Editing a nanobody against a bacterial GTP-binding protein

The target is a GTP-binding protein from Pseudomonadota, or possibly one domain of it.

Target sequence: MHNSSLLPHALSIEFPELAERIKLLKQENAHFAKLLESHDALDKQISQDELGVKAIEDNALHAMKQQRARLKDELYQLAKG

Starting nanobody, the first working design: QVQLVESGGGLVQAGGSLRLSCAASGSTSSILYTGWYRQAPGKQRDFLAVIWNDGAINYADSVKGRFTISRDNAKNTAYLQMNSLKVEDTAVYYCAAALIGSDGIEYWGQGTQVTVSS

The two are predicted to dock like this:
């Protein structure tokens, strides 16, 4: 539950060594902040499907999971510097 | 509020091409993604393609290589170029949008009919 709605927390869990960098970038880099917001929104929609709350068509869900992975990779690269 | 208006549908012979447009108006800066779906009579609505706010693109396997999604950000318009059309592509085509902060697709266009004749 928790990690699906709070990307700075979820990304910090996966990459704890970058936690402070992520916090700084969210505040100071508009591009990073927009990507993070987009990742969080997408993760929420995918999580609702996984919980059975709101079903997503299978091919669309696949596309959403691919985009979530792309956003996570880009956020990581920006955060590690 | 976002409004979506599709255009470009019609009758086309198999092997032909059509370009669909989806003009978005209203609070368009909050769009997370714009997608194209279609629904043939008696069938469920099927995903075709999506363009994300960062410009990334995904396709359903059934249309990959034949359909191309694109976007003109200045016009807030997404396009679906459909080539090598087949009779089985006959359907009502819908554009749809999800906003950042929504639980999924919030807005659907009215739909535009595409009929492919053999």
């Amino acid at each position: 539950m928790h990690n699906s709605s709070l990307l700075p927390h979820a990304l910090s869990i996966e990459f704890p060594e970058l936690a402070e960098r992520i916090k700084l970038l969210k505040q100071e880099n508009a591009h990073f902040a927009k990507l993070l917001e987009s990742h969080d929104a997408l993760d929420k929609q995918i999580s609702q499907d996984e919980l059975g709350v709101k079903a997503i068509e299978d091919n669309a869900l696949h596309a959403m999971k691919q985009q979530r992975a792309r956003l996570k990779d880009e956020l990581y690269q920006l955060a590690k510097g | 509020q976002v409004q979506l208006v599709e255009s470009g549908g019609g009758l086309v012979q198999a092997g032909g091409s059509l370009r669909l447009s989806c003009a978005a108006s209203g609070s368009t800066s909050s769009i997370l993604y714009t997608g194209w779906y279609r629904q043939a009579p008696g069938k469920q609505r099927d995903f075709l393609a999506v363009i994300w706010n960062d410009g990334a693109i995904n396709y359903a396997d059934s249309v990959k290589g034949r359909f191309t999604i694109s976007r003109d950000n200045a016009k807030n318009t997404a396009y679906l170029q459909m080539n090598s059309l087949k009779v089985e592509d006959t359907a009502v085509y819908y554009c749809a949008a999800a906003l950042i902060g929504s639980d999924g697709i919030e807005y659907w266009g009215q739909g535009t009919q595409v009929t492919v004749s053999s």

The site is a largely helical surface spanning target K34 to L71, where L42 and M64 lie among polar and charged residues. Each chain is numbered sequentially, without an antibody numbering scheme. All structures and outcomes here are computed, and none is confirmed by experiment.

Trial 1. Judge V50I in CDR2: does binding drop? Prediction: no, it climbs. V50 only grazes target A63, and isoleucine has no lasting contact. Elsewhere, binder I100 gains packing on target A41, and the binder's S102 backbone gains a hydrogen bond to target Q45, so the benefit may be indirect. V50I joins the working design.

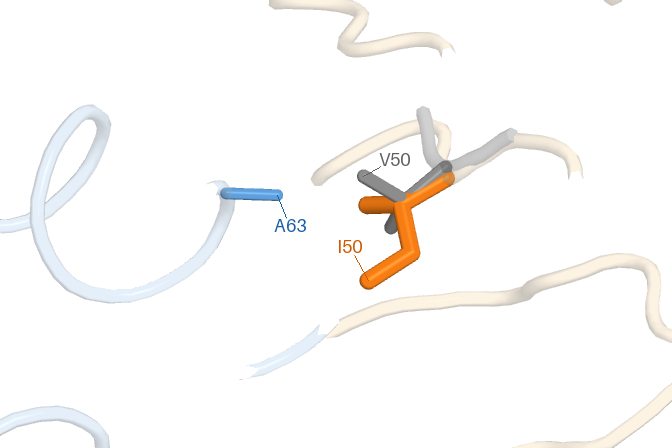
V50I near target A63, with the old side chain gray, the new one orange and target residues blue. Only one of the repeated predictions is pictured each time, with dashes for its possible hydrogen bonds; a bond that most other predictions lack is treated as absent in the text.

Trial 2. Would ordering I100V with D103N, both in CDR3, give a better binder? Prediction: no, a worse one. The shorter valine keeps target E37 but loses A41, as does binder L32. N103 still packs on target Q48 and adds hydrogen bonds to Q48 and K54, evidently too little to compensate. The pair is dropped.

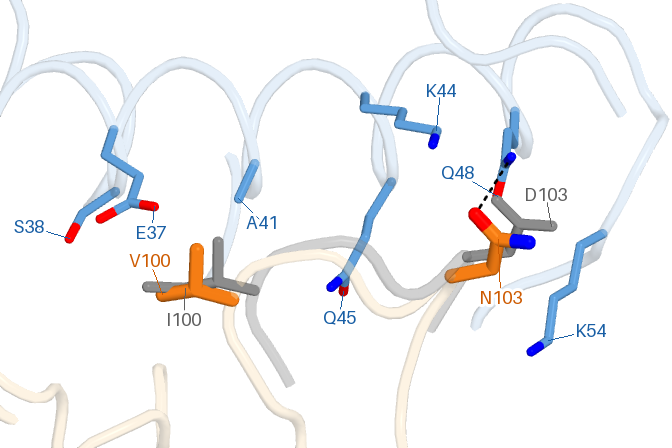
I100V and D103N with target E37, A41, Q48 and K54.

Trial 3. Does D103N alone bind more tightly than the working design? Prediction: no, far less tightly. Asparagine keeps the packing on target Q48 and hydrogen-bonds to K44, but the bond from binder S102 to target Q45 disappears. Removing a negative charge near target lysines may unsettle this version of the loop. D103 stays.

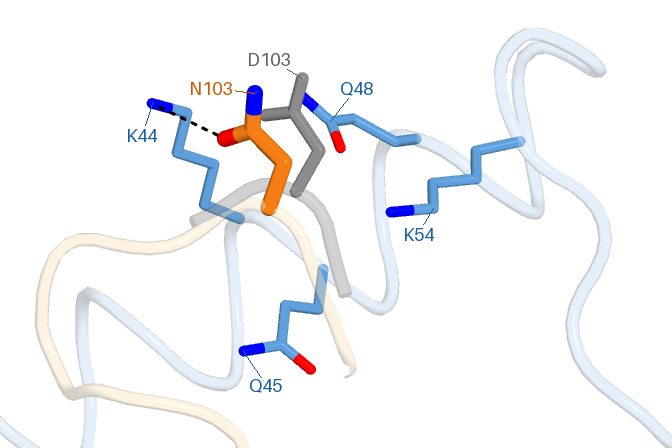
D103N with target K44, Q45, Q48 and K54.

Trial 4. Judge N53G in CDR2 with I100L and G104E in CDR3: does binding drop? Prediction: no, it holds about steady. Glycine gives up a hydrogen bond to target S38, L100 trades target A41 for S38, and E104 merely brushes target K54. Binder Y33 gains packing on target M64 while the S102 bond is lost, so gains and losses may cancel. None is kept.

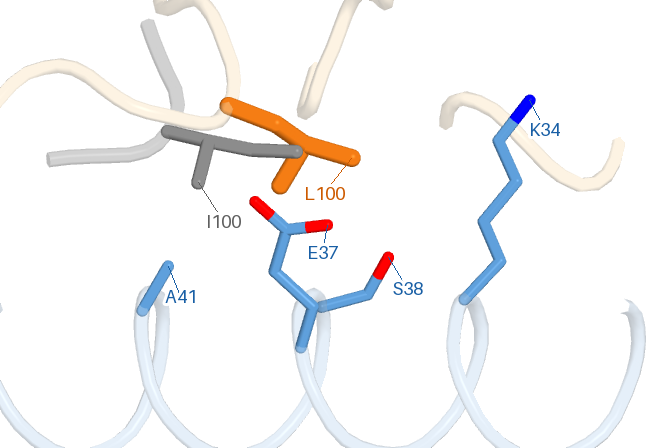
I100L with target K34, E37, S38 and A41.

Trial 5. Would ordering Y33R in CDR1 with N53A and S102G give a better binder? Prediction: no, a far worse one, with no reliable placement on the target. The original residues hydrogen-bond to target Q45 (Y33 and the S102 backbone) and S38 (N53). Trial 4 tolerates losing the latter two bonds, so suspicion falls on replacing the aromatic ring with a charged chain, though that edit is not isolated. All are discarded.

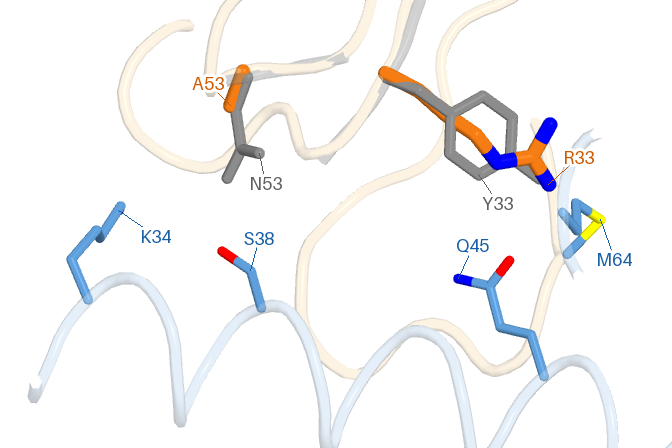
Y33R and N53A overlaid on the earlier pose, with target S38, Q45 and M64.

Trial 6. Does the variant with L32T in CDR1, A56S in CDR2 and L99N in CDR3 bind more tightly? Prediction: no, far less tightly, and its position is uncertain. L32 packs on target S38, A41 and L42, whereas A56 and L99 hardly reach the target. All three edits add polarity, and the loss of leucine's nonpolar cover at 32 is a plausible cause. The working design stands.

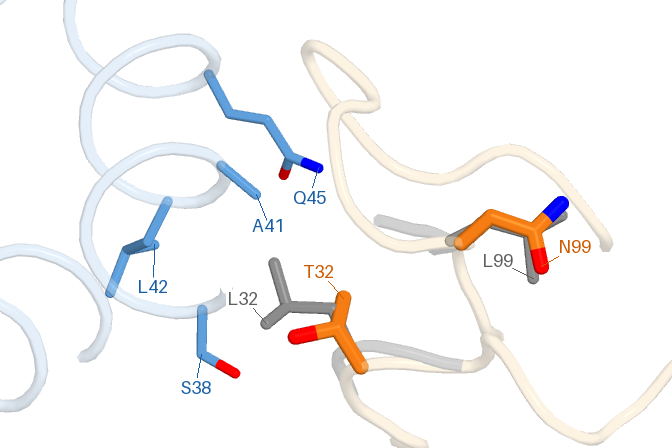
L32T and L99N overlaid on the earlier pose, with target S38, A41, L42 and Q45.

Trial 7. Judge D54A in CDR2: does binding drop? Prediction: yes, sharply. Aspartate hydrogen-bonds to target Q67 but lies near the like-charged target E74. Alanine has no lasting contact, suggesting that a side chain able to engage Q67 is worth more than relief from that repulsion. The edit is rejected.

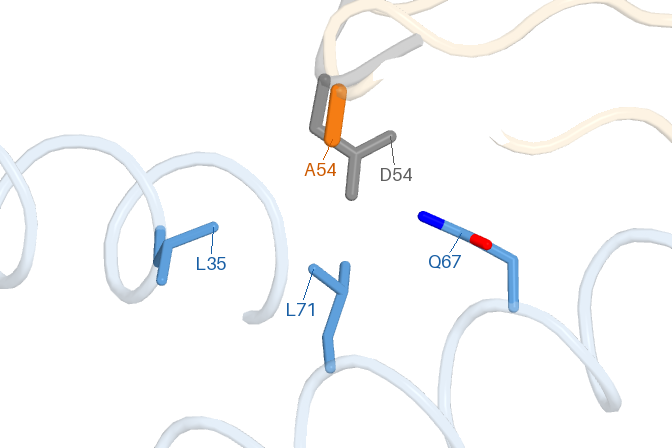
D54A with target L35, Q67 and L71.

Trial 8. Would ordering W52F in CDR2 with I100V give a better binder? Prediction: yes, a better one. Phenylalanine covers target L42, M64 and Q67 as tryptophan does, and binder Y33 now also packs on M64. V100 keeps target E37 and loses A41. The smaller ring may let the two aromatics share the hydrophobic patch, but neither edit can be credited alone. Both are carried forward.

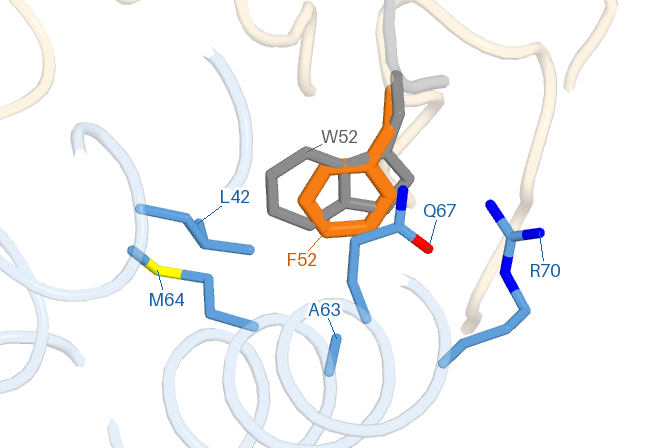
W52F with target L42, M64 and Q67.

Trial 9. Does D103N bind more tightly than this new working design? Prediction: no, about as tightly. Asparagine loses a salt bridge with target K44 but retains the hydrogen bond and packing on Q48. Set beside trial 3, this suggests that the value of the charge depends on the rest of the binder. D103 remains.

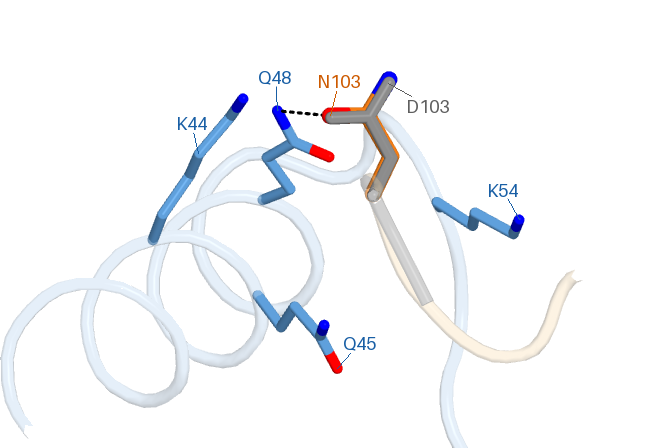
D103N with target K44, Q45, Q48 and K54.

Trial 10. Judge Y33L with F52M: does binding drop? Prediction: yes, steeply. Y33 packs on target L42 and M64 and hydrogen-bonds to Q45, while leucine reaches only A60. M52 keeps target M64 and Q67 but trades L42 for A63. The binder shifts, and its L32 leaves target S38 and A41. Removing both rings seems to loosen the central fit. Neither edit is kept.

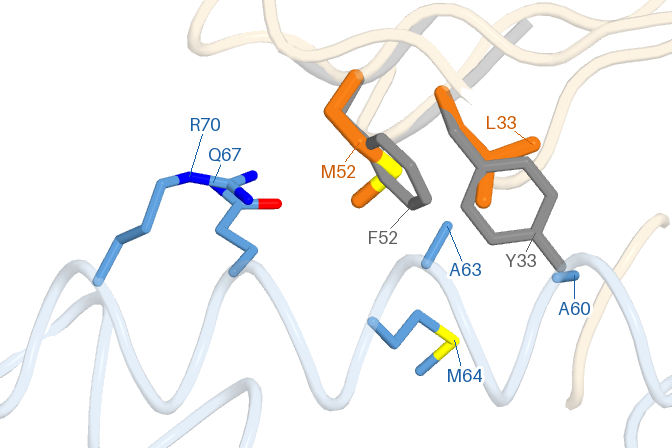
Y33L and F52M with target A60, A63, M64 and Q67, the old binder overlaid on the new pose.

Trial 11. Would ordering I50V and N58R in CDR2 with G104N give a better binder? Prediction: no, a much worse one. Position 50 stays marginal. R58 keeps asparagine's contacts with target A63 and Q66 but brings positive charge near R70. N104 gains hydrogen bonds to target K44 and Q48, yet the binder shifts, its F52 leaves target M64, and its S102 and D103 lose hydrogen bonds. Repulsion, crowding or undoing V50I could each contribute. All are dropped.

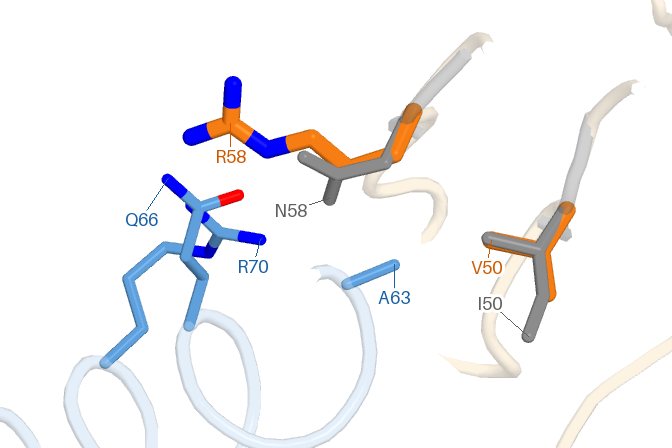
N58R and I50V with target A63, Q66 and R70.

Trial 12. Does Y33P with D103N bind more tightly? Prediction: no, far less tightly, with no dependable pose. D103N alone is neutral on this design, which points to Y33P. Proline cannot replace tyrosine's cover of target L42 and M64 or its bond to Q45, and it may distort CDR1. The pair is discarded.

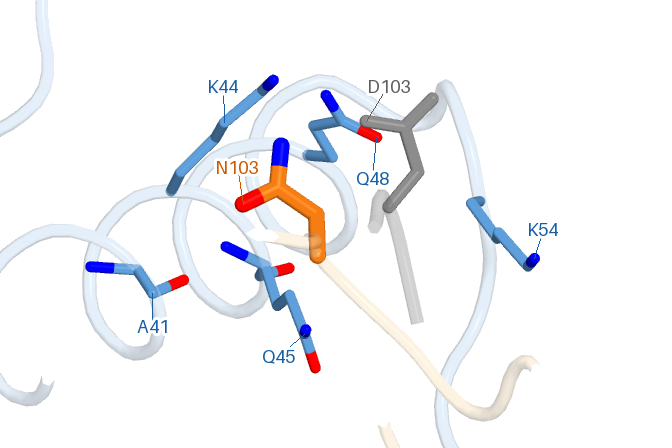
D103N overlaid on the earlier pose, with target K44, Q48 and K54.

Trial 13. Judge D54E and A56N with G101D in CDR3: does binding drop? Prediction: no, it climbs. The longer E54 keeps the bond to target Q67, takes over the S38 bond from binder N53 and packs on target L71. Where alanine only grazes, N56 packs on target Q67 and R70 and hydrogen-bonds to Q67. D101 just brushes target H2. Greater polar reach in CDR2 is the likely benefit, though no edit is isolated. All three join the working design.

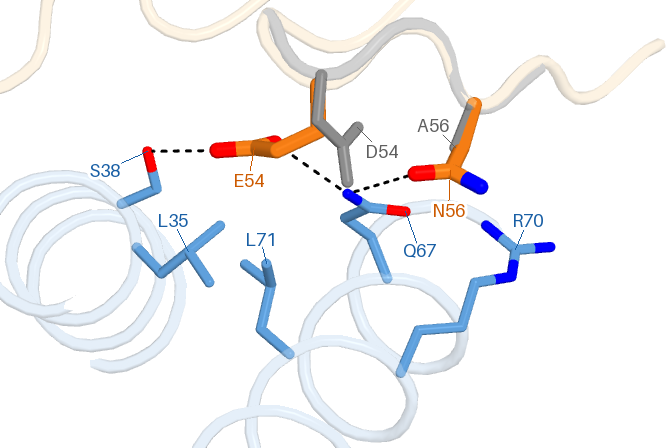
D54E and A56N with target S38, Q67, R70 and L71.

Trial 14. Would ordering E54D, N56T and I57T, all in CDR2, give a better binder? Prediction: no, a worse one. D54 keeps target Q67 and gains a salt bridge with R70, but loses S38 and L71 and again sits near E74. T56 hydrogen-bonds to target R70 instead of Q67, and position 57 has no lasting contact either way. The shorter acid may simply fit less well. None is kept.

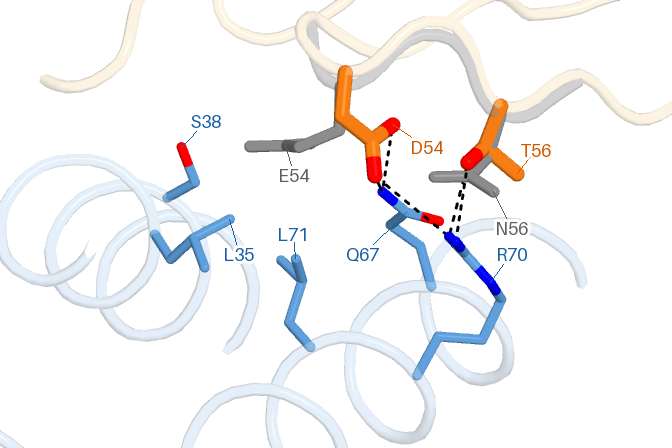
E54D and N56T with target S38, Q67, R70 and L71.

Trial 15. Does L32Y with E54S bind more tightly? Prediction: no, far less tightly. The binder docks differently: Y32 meets target E14, A69 and K72 instead of S38, A41 and L42, and S54 bonds to target D73 instead of S38 and Q67. Tyrosine may be too bulky for the original site, or serine too short. Both are rejected.

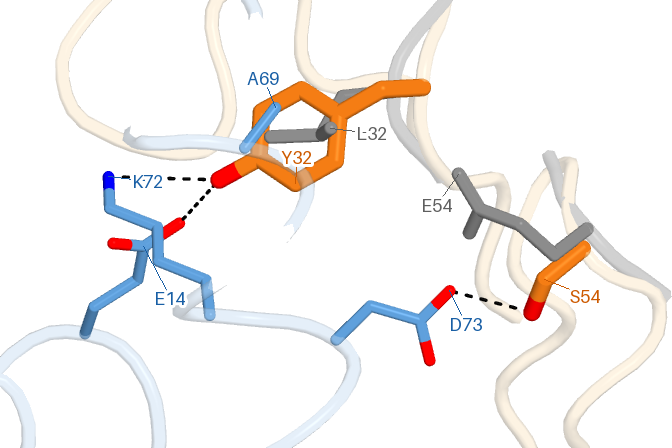
L32Y and E54S with target E14, A69, K72 and D73, the old binder overlaid on the new pose.

Trial 16. Judge F52L with D103E: does binding drop? Prediction: no, it stays about level. Leucine retains phenylalanine's packing on target L42, A63, M64 and Q67, suggesting that aromaticity is dispensable here. E103 keeps the bonds to target Q48 and K54 and adds a salt bridge with K44, while binder E54 packs on target Q67 instead of hydrogen-bonding to it. With no net gain, neither edit is adopted.

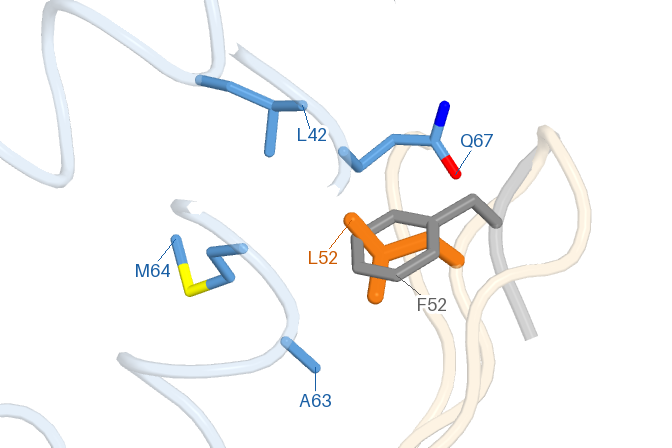
F52L with target L42, A63, M64 and Q67.

The best design comes from trial 13 and carries V50I, W52F, D54E, A56N, I100V and G101D. It has a confidently modelled interface and is predicted to bind far better than the start.

Final sequence: QVQLVESGGGLVQAGGSLRLSCAASGSTSSILYTGWYRQAPGKQRDFLAIIFNEGNINYADSVKGRFTISRDNAKNTAYLQMNSLKVEDTAVYYCAAALVDSDGIEYWGQGTQVTVSS

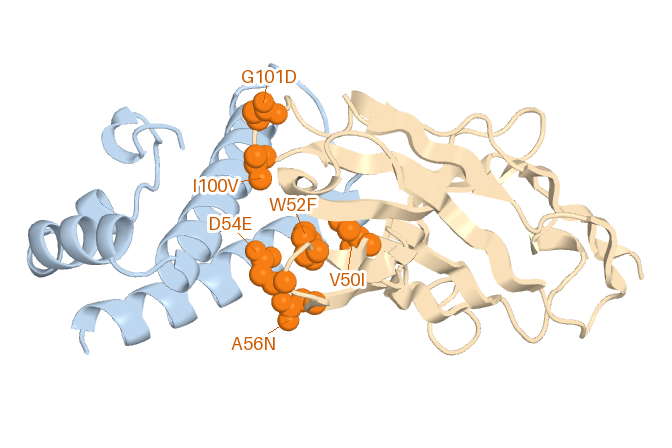
The final complex, with the target pale blue, the binder pale orange and side chains differing from the start as orange spheres.

The predictions favor a binder that covers target L42 and M64 with hydrophobic side chains: leucine at 32, tyrosine at 33, which also bonds to target Q45, and phenylalanine or leucine at 52. Isoleucine at 50 appears to help indirectly. Around this core they favor polar reach, with glutamate at 54 spanning target S38 and Q67, and asparagines at 56 and 58 meeting target Q67 and Q66. In CDR3, valine at 100 rests on target E37, the S102 backbone bonds to target Q45, and position 103 engages target Q48, with an acid the safer choice.

They argue against alanine at 54 and, with less certainty because the edits come in groups, against replacing L32 or Y33 or placing a positive charge near target R70. Added hydrogen bonds do not rescue the variants in which the binder shifts off its central packing.